# A minibinder against a MarR family transcriptional regulator

A glutamate sat at the very end of a target helix, with a serine just before it and a small loop just after. It belonged to a MarR family winged helix-turn-helix transcriptional regulator, the target of a 94-residue minibinder.

Target sequence: MTSDETRWLSESEQDLWRTIREFLWLFPSAMDRQLMRDSQMQSGEYSVLAVLSEAAEPSLRPADVAEALRWDRSRLSHLLRRMEAKGLISRCSDETDRRGHQIALTEQGQATIENAAPSHVTFVRETLFDSLDAAERRALETALPKILESIEQQGLKDSSC

Starting binder sequence: SSPDVEYLAERMAANPASKGYALLLLASNDPEKLREFVREALKKASEETREEMLAALDEMLAERKENKDNPKAVFRIQNKFIRALRRVLKELAQ

The predicted pose of the binder on its target:
């Protein structure tokens, strides 16, 4: 270990950090409860459906879905199996791309995301945006991308190529 | 354009399967911010392509307003635009 010079958080920074941690614990649970109450689905299922519904292509490889969600492949693989069993997605062979099967929304999957999205967007608006004034929203719009870039840079160091 | 819009536009262009940023911008309901986002995301496109996509944005916003009482229609209207924008961004990346 180098010098004993930990740069501790200030009192106000510590308070903010505790608030951020509570958000990270509470928001995913609140999102899961809303989606289960209104749409009988987990937030992970919604996220996969949303990625597929927004994709330019009619199907995506599991790796592309995992990258979009920032999930590891094992987490995604388990969820996709459940979603396929529910008839929300289908797997198909990509005969022109020898890199494996692709995943597409079924008609039921498309209908499911279309039915779920309005109440989910309402939840997001009411939970994150309605309590913020313009200056607070602008501050988040500025700050969050900087934090995401910092997270990305830490991931590049860990992967080191 | 503002740095936050530029960052979001670049992330969407670099990863066509990414989620979150386009939805966040659309949830703001700020037409001028959405126009800035589209303009920045397509800064490397031809002027013709940019103007076509900005016109498509305006059409999406008008259709959304006309259908404000039909949430499923609003979802389809917004998703149609998102898919079209992602398609153009993928073509620019090739």
């Amino acid at each position: 270990m180098t010098s004993d010079e930990t740069r501790w958080l200030s009192e106000s920074e510590q308070d903010l950090w505790r608030t951020i941690r509570e958000f990270l614990w509470l928001f995913p649970s609140a999102m899961d409860r809303q989606l289960m109450r209104d749409s009988q689905m987990q937030s992970g299922e919604y996220s996969v459906l949303a990625v597929l519904s927004e994709a330019a292509e009619p199907s995506l490889r599991p790796a592309d879905v995992a990258e979009a969600l920032r999930w590891d492949r094992s987490r995604l693989s388990h969820l996709l199996r459940r979603m396929e069993a529910k008839g929300l997605i289908s797997r198909c062979s990509d005969e022109t791309d020898r890199r494996g099967h692709q995943i597409a929304l079924t008609e039921q999957g498309q209908a499911t995301i279309e039915n779920a999205a309005p109440s989910h967007v309402t939840f997001v608006r009411e939970t994150l945006f309605d309590s913020l004034d313009a200056a607070e929203r602008r501050a988040l719009e500025t700050a969050l991308p900087k934090i995401l870039e910092s997270i990305e840079q830490q991931g590049l160091k860990d992967s080191s190529c | 354009s503002s740095p936050d819009v530029e960052y979001l536009a670049e992330r969407m262009a670099a990863n066509p399967a990414s989620k979150g940023y386009a939805l966040l911008l659309l949830a703001s309901n700020d037409p001028e911010k959405l126009r800035e986002f589209v303009r920045e995301a397509l800064k490397k496109a031809s002027e013709e392509t940019r103007e076509e996509m900005l016109a498509a944005l305006d059409e999406m916003l008008a259709e959304r307003k006309e259908n404000k009482d039909n949430p499923k229609a609003v979802f389809r209207i917004q998703n149609k635009f998102i898919r079209a924008l992602r398609r153009v961004l993928k073509e620019l990346a090739q």

That glutamate, Glu54, faced helix 5 of the binder, which also ran along the target's Ile113 to Pro118 stretch, while binder helix 1 lay near the target's Pro145. All structures and effects on binding were computed, and none was tested experimentally.

## Trial 1: R83K

Relative to the starting design, R83K seemed to leave predicted complex formation unaffected. On binder helix 5, Arg83 had hydrogen bonded to the target's Ser53 backbone and rested against Glu54 and Ala55. Lysine kept only the Glu54 contact, suggesting that the others were dispensable. Arginine stayed.

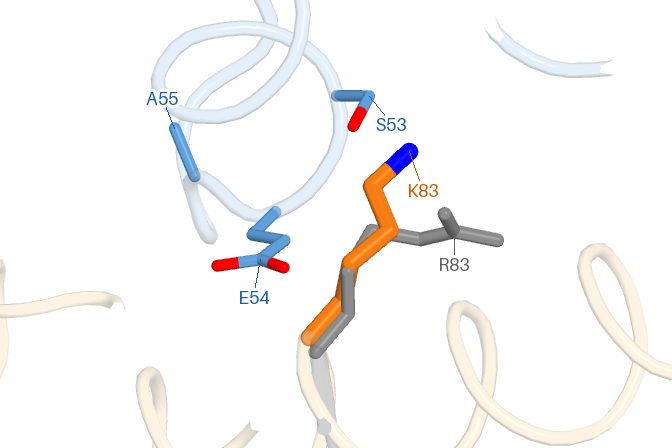
R83K beside target Ser53, Glu54 and Ala55, with the old side chain in gray, the new one in orange and target residues in blue. Throughout, dashed lines are the polar contacts of just the one model drawn; only those that persist from model to model count as bonds in the text.

## Trial 2: A17E and R86K

With A17E and R86K, the modeled complex seemed more tightly bound. In a binder loop, Ala17 had made no steady contact, whereas glutamate grazed the target's Ala55, Ala56 and Ala68. On helix 5, Lys86 preserved arginine's salt bridge to target Glu54. Elsewhere, binder Leu24 lost contact with target Phe129. These changes offered no clear explanation, and neither mutation could be credited alone. Both were carried forward.

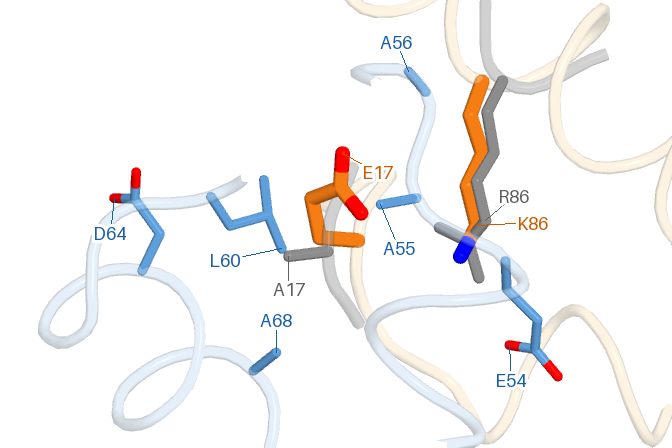
A17E and R86K with target Glu54, Ala55, Ala56 and Ala68.

## Trial 3: I82R

The predicted effect of I82R was reduced target engagement. Isoleucine and arginine at this helix 5 position both merely brushed target Glu54, so the added charge found no salt bridge. Binder Lys19 also came away from target Leu69. A long, charged side chain may have fitted poorly here, and isoleucine was retained.

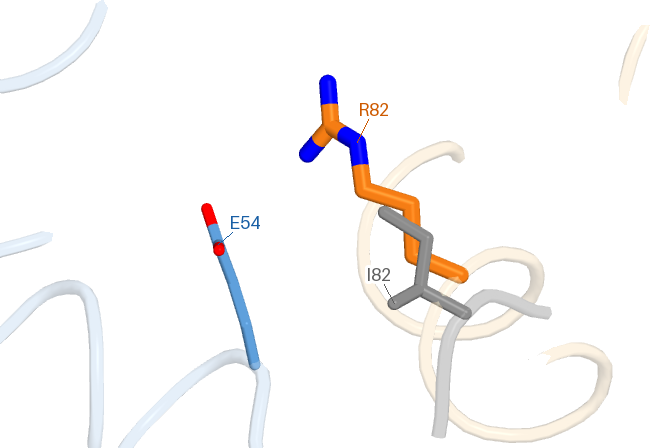
I82R next to target Glu54.

## Trial 4: D4T

Computed engagement of the target by the D4T variant intensified. Asp4, on binder helix 1, had no steady contact in the running best, although in the starting design it had paired with target Arg138 and lain close to Glu141. Threonine hydrogen bonded to the Glu141 backbone. A neutral, polar side chain probably suited that acidic neighbor better, and D4T was kept.

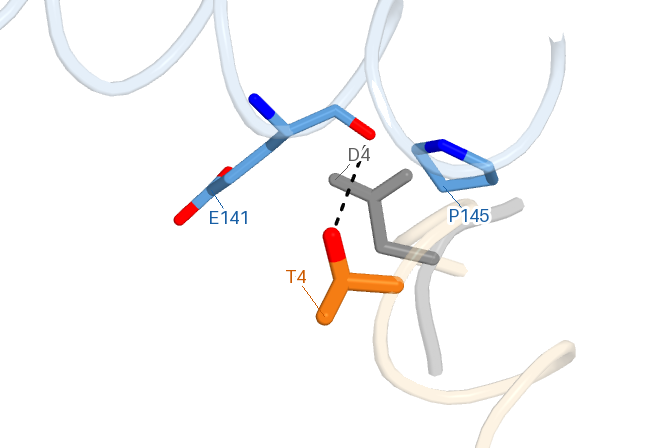
D4T near target Glu141 and Pro145, with the old binder laid onto the new pose.

## Trial 5: L26Q

Relative to the running best, L26Q made little difference to predicted complex formation. Leu26 on binder helix 2 leaned on target Val121, and glutamine did likewise, presumably through the nonpolar part of its side chain. Leucine remained.

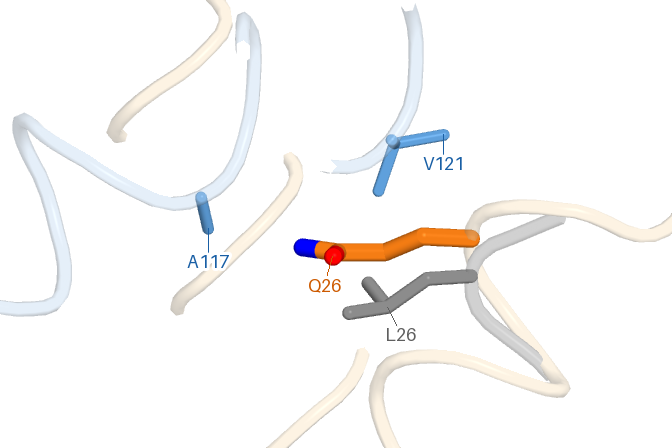
L26Q with target Ala117 and Val121.

## Trial 6: N15S

With N15S, the modeled complex seemed just as tightly bound. The binder's loop residue Asn15 had only skimmed target Glu67, and the shorter serine made no lasting contact. So marginal a touch apparently contributed little, and the mutation was not adopted.

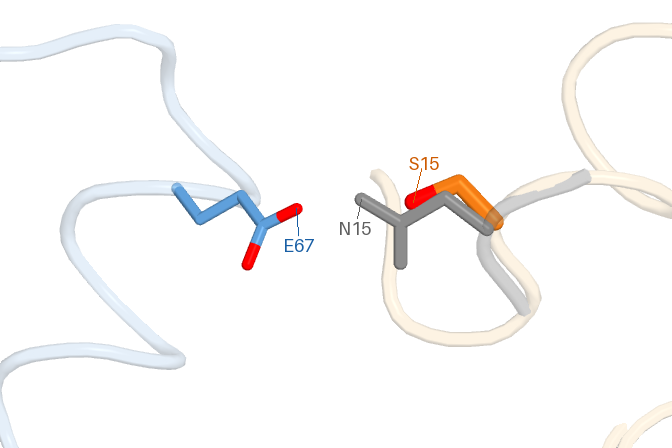
N15S near target Glu67.

## Trial 7: R11Y and F75L

Together, R11Y and F75L sharply reduced predicted engagement, and the binder could no longer be placed with confidence. Arg11 on helix 1 had formed a salt bridge with target Glu152, despite the nearby like charge of Arg70. Phe75 on helix 5 had covered the target's Ile113, Glu114 and Ala117. Losing the salt bridge, the broad aromatic surface or both could have been responsible. Neither mutation was kept.

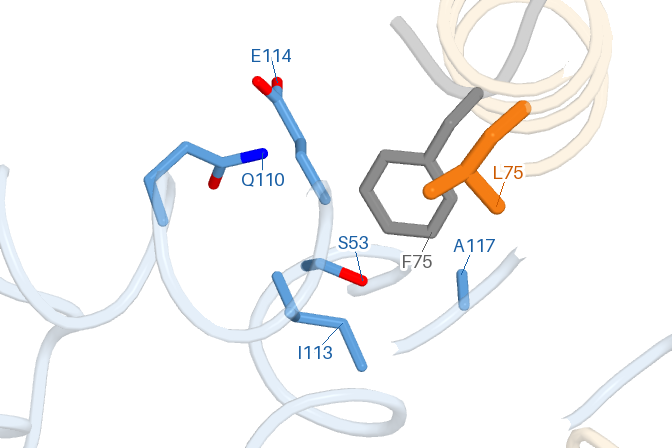
F75L with target Ile113, Glu114 and Ala117.

## Trial 8: R76K and I82Q

Predicted engagement by the variant carrying R76K and I82Q waned greatly. On helix 5, Lys76 retained arginine's packing and salt bridge with target Glu114, while Gln82 settled against Glu54, which isoleucine had only brushed. Binder Lys19 lost its backbone hydrogen bond to target Ala68 and its contact with Leu69. The contacts did not readily explain so large a drop or assign it to either mutation, and both were discarded.

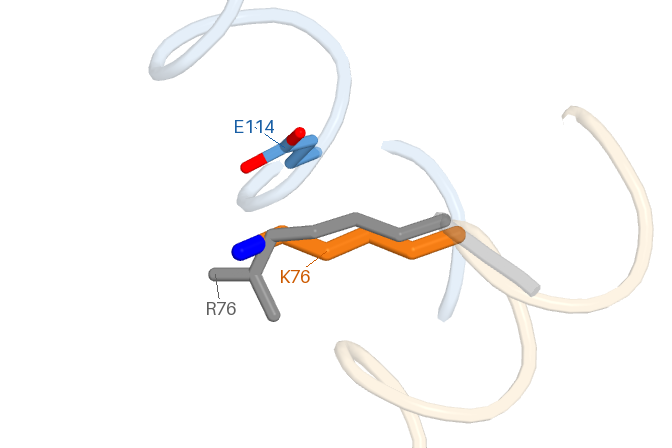
R76K beside target Glu114.

## Trial 9: K86I

Relative to the running best, K86I was predicted to strongly disfavor complex formation. Binder Lys86 had lain against the target's Glu54 and Ala56 and formed a salt bridge with the glutamate. Isoleucine gave no reliable bound arrangement, plausibly because a branched hydrocarbon offers neither the reach nor the charge to meet that carboxylate. Lysine stayed.

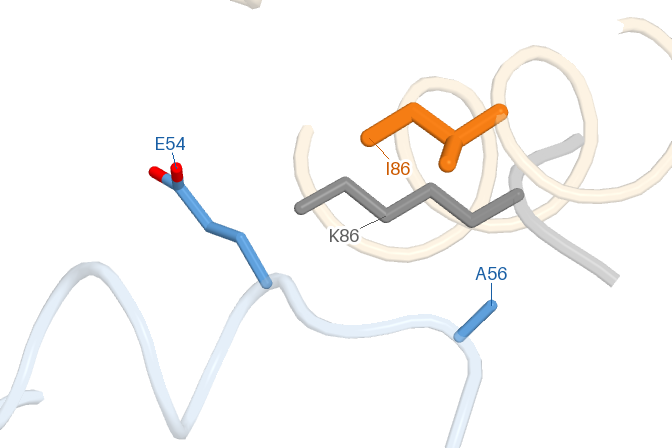
K86I with target Glu54 and Ala56.

## Trial 10: E17M

With E17M, the computed complex seemed about as tightly bound as before. By now the binder's Glu17 rested on target Ala55 and hydrogen bonded to the Ala56 backbone. Methionine reached target Leu60 instead, while binder Lys19 lost its hydrogen bond to target Ala68 and binder Lys86 left target Ala56. The new hydrophobic contact may have offset those losses. Glutamate was retained.

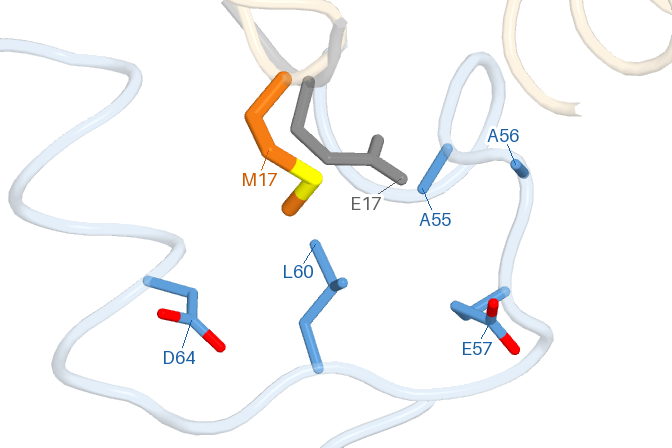
E17M among target Ala55, Ala56 and Leu60.

## Trial 11: A27Q and F75H

The joint effect of A27Q and F75H was a large fall in predicted engagement, with no trustworthy placement of the binder. Ala27 on helix 2 had lightly touched target Val121, where glutamine might have been too bulky. At binder position 75, histidine offered a smaller, more polar ring to the target's Ile113, Glu114 and Ala117. The two effects could not be separated, and the pair was dropped.

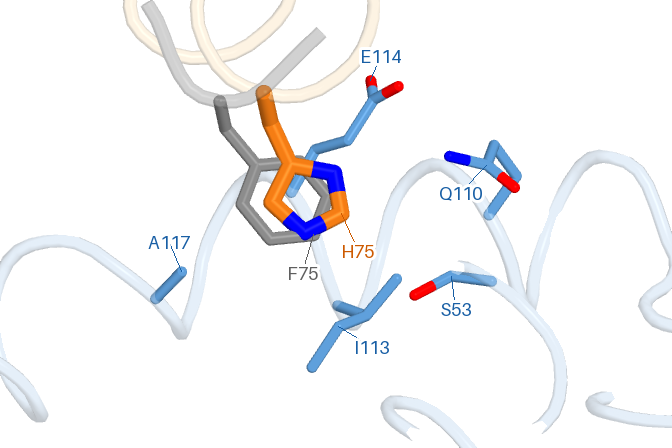
F75H with target Ile113, Glu114 and Ala117.

## Trial 12: K86R

Modeled engagement by the K86R variant persisted essentially unchanged. The restored arginine kept the salt bridge to target Glu54 and the contact with Ala56, and added a hydrogen bond to the Glu54 backbone. Meanwhile, binder Glu17 lost its bond to target Ala56. Either cation apparently served, hinting that the gain in trial 2 owed more to A17E. Lysine remained.

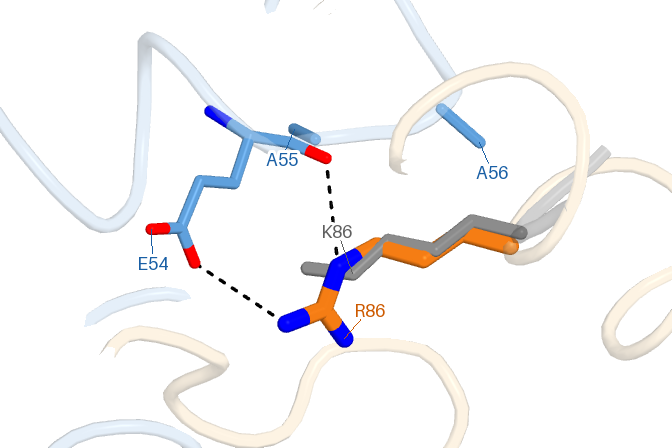
K86R beside target Glu54, Ala55 and Ala56.

## Trial 13: R83H

Relative to the running best, R83H seemed to disfavor complex formation in the prediction. Histidine preserved the hydrogen bond to the target's Ser53 backbone and the contact with Glu54, losing only Ala55. Lysine had given up more without penalty, so the contacts did not explain this result. Arginine was kept.

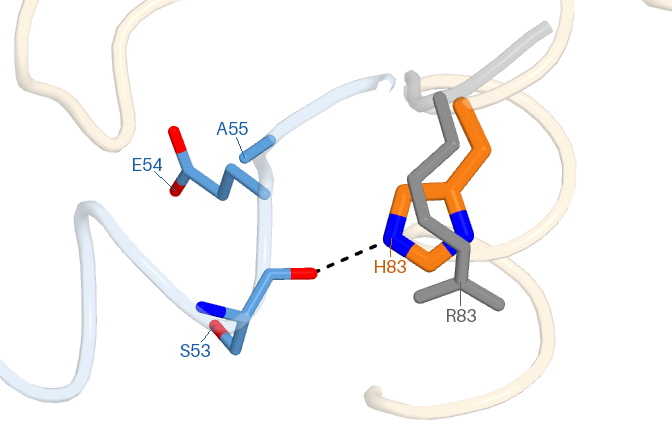
R83H with target Ser53, Glu54 and Ala55.

## Trial 14: Y7F

With Y7F, the complex was expected to be just as tightly bound. Tyr7 on binder helix 1 lay across the target's Pro145, Leu148 and Glu149, and phenylalanine held on to the proline and leucine. Binder Arg87 also lost a hydrogen bond to the target's Ala56 backbone. The ring appeared to matter more than its hydroxyl, and tyrosine stayed.

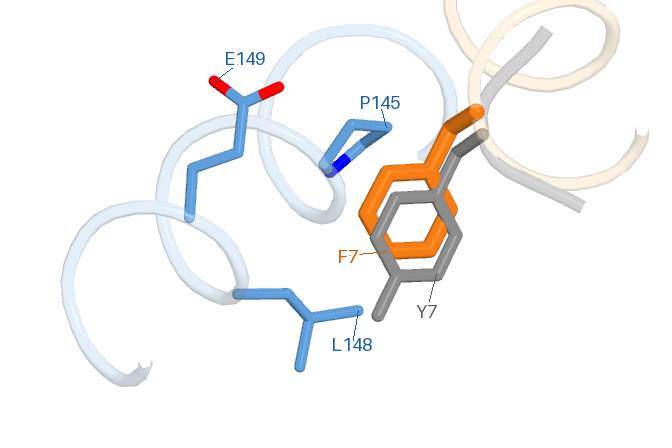
Y7F against target Pro145, Leu148 and Glu149.

## Trial 15: K86E

The computed effect of K86E was greatly reduced engagement, and no convincing complex emerged. The mutation put a negative charge where binder Lys86 had paired with target Glu54, making repulsion likely. Taken with the isoleucine and arginine variants, this pointed to a need for positive charge, and lysine was retained.

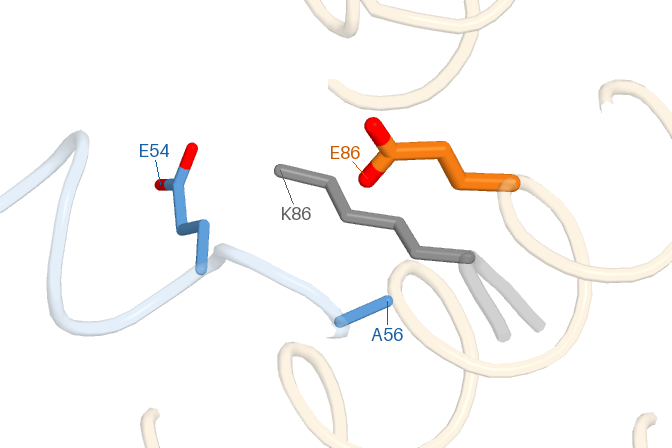
K86E with target Glu54 and Ala56.

## Trial 16: R83I

Predicted engagement by the R83I variant held steady. Like lysine, isoleucine stayed against target Glu54 while giving up Ala55 and the hydrogen bond to Ser53. Binder position 83 therefore seemed to need neither charge nor that bond. Aliphatic carbons, shared by arginine, lysine and isoleucine, perhaps fitted better than histidine's ring. The running best was unchanged.

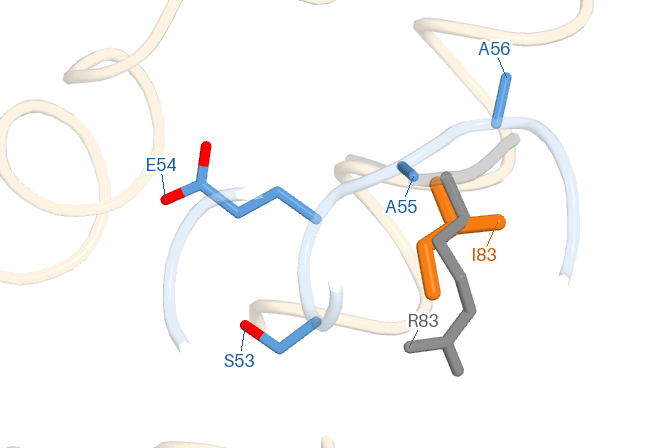
R83I beside target Ser53, Glu54, Ala55 and Ala56.

## Trial 17: K19G

Relative to the running best, K19G was predicted to favor complex formation. In the binder loop, Lys19 had pressed against the target's Val51 and Leu69 and shared a backbone hydrogen bond with Ala68. Glycine only grazed Val51, Glu54 and Ala68, while binder Pro3 gained a contact with target Pro145. Thinner local contacts did not explain the gain, though glycine's small size and backbone freedom may have let the binder seat differently. K19G was carried forward.

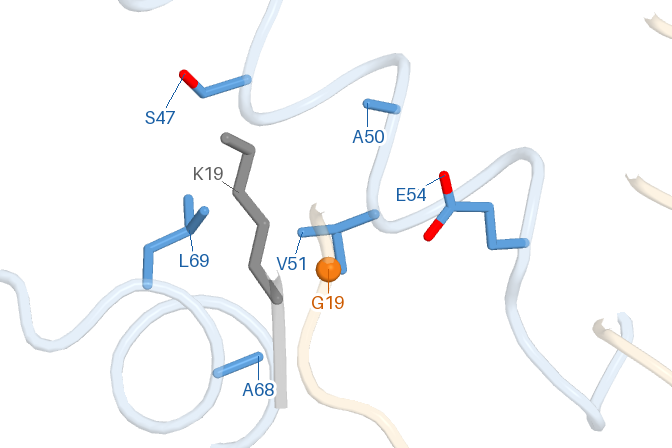
K19G with target Val51, Glu54, Ala68 and Leu69.

## Trial 18: K72L and N79S

With K72L and N79S, the modeled complex seemed far more loosely bound, and the binder's position became uncertain. On helix 5, Lys72 had lain along target Asn115 and hydrogen bonded to it, and Asn79 had hydrogen bonded to target Ser53. A leucine side chain cannot make such a bond, and serine may have been too short, but neither was tried alone. Both were rejected.

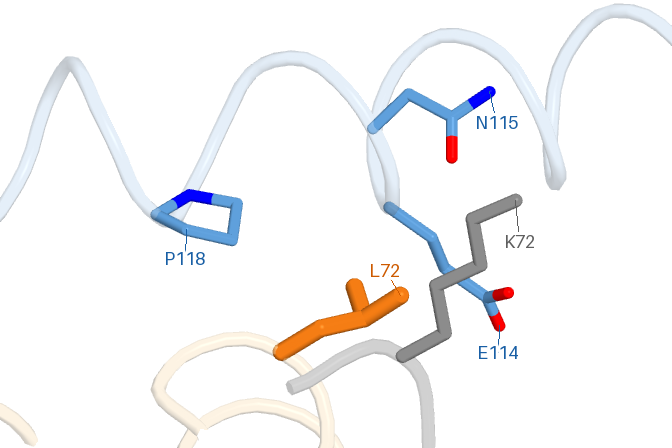
K72L near target Glu114, Asn115 and Pro118.

## The final design and what the predictions favored

The best design overall carried D4T, A17E, K19G and R86K. It ranked far above the start in predicted binding, and its interface was modeled with confidence.

Final binder sequence: SSPTVEYLAERMAANPESGGYALLLLASNDPEKLREFVREALKKASEETREEMLAALDEMLAERKENKDNPKAVFRIQNKFIRALKRVLKELAQ

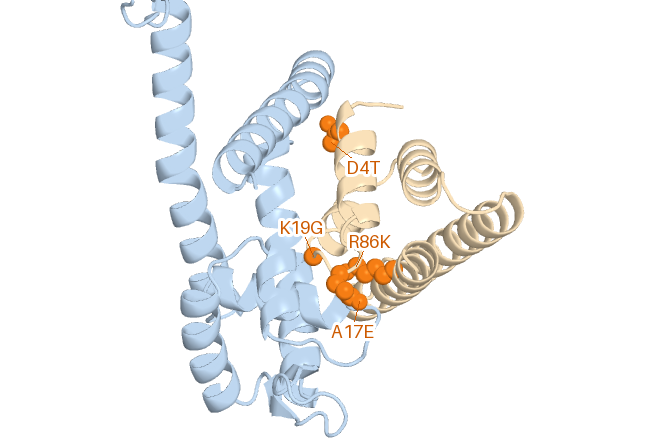
The whole final complex, with the target in pale blue, the binder in pale orange and side chains that differ from the start as orange spheres.

The predictions favored a binder built around target Glu54, which in the final model met binder Ile82, Arg83 and Lys86 and the backbone of Gly20 and Ala22. The clearest preference was for lysine or arginine at binder position 86, with hydrophobic and acidic replacements best avoided. Position 83 accepted arginine, lysine or isoleucine but fared worse with histidine, and position 82 preferred isoleucine to arginine.

The rest of helix 5 appeared to carry the adjoining patch, setting Phe75 on the target's Ile113, Glu114 and Ala117, Arg76 against target Glu114, and the hydrogen bonding Lys72 and Asn79 against target Asn115 and Ser53. The predictions favored keeping this aromatic ring and its polar neighbors, although each was changed only as part of a double mutation.

Away from helix 5, they favored a neutral threonine at binder position 4 beside target Glu141, and glycine over lysine at binder position 19. Either tyrosine or phenylalanine served at binder position 7 over the target's Pro145 and Leu148, while binder positions 15, 17 and 26 tolerated the alternatives tried without further gain.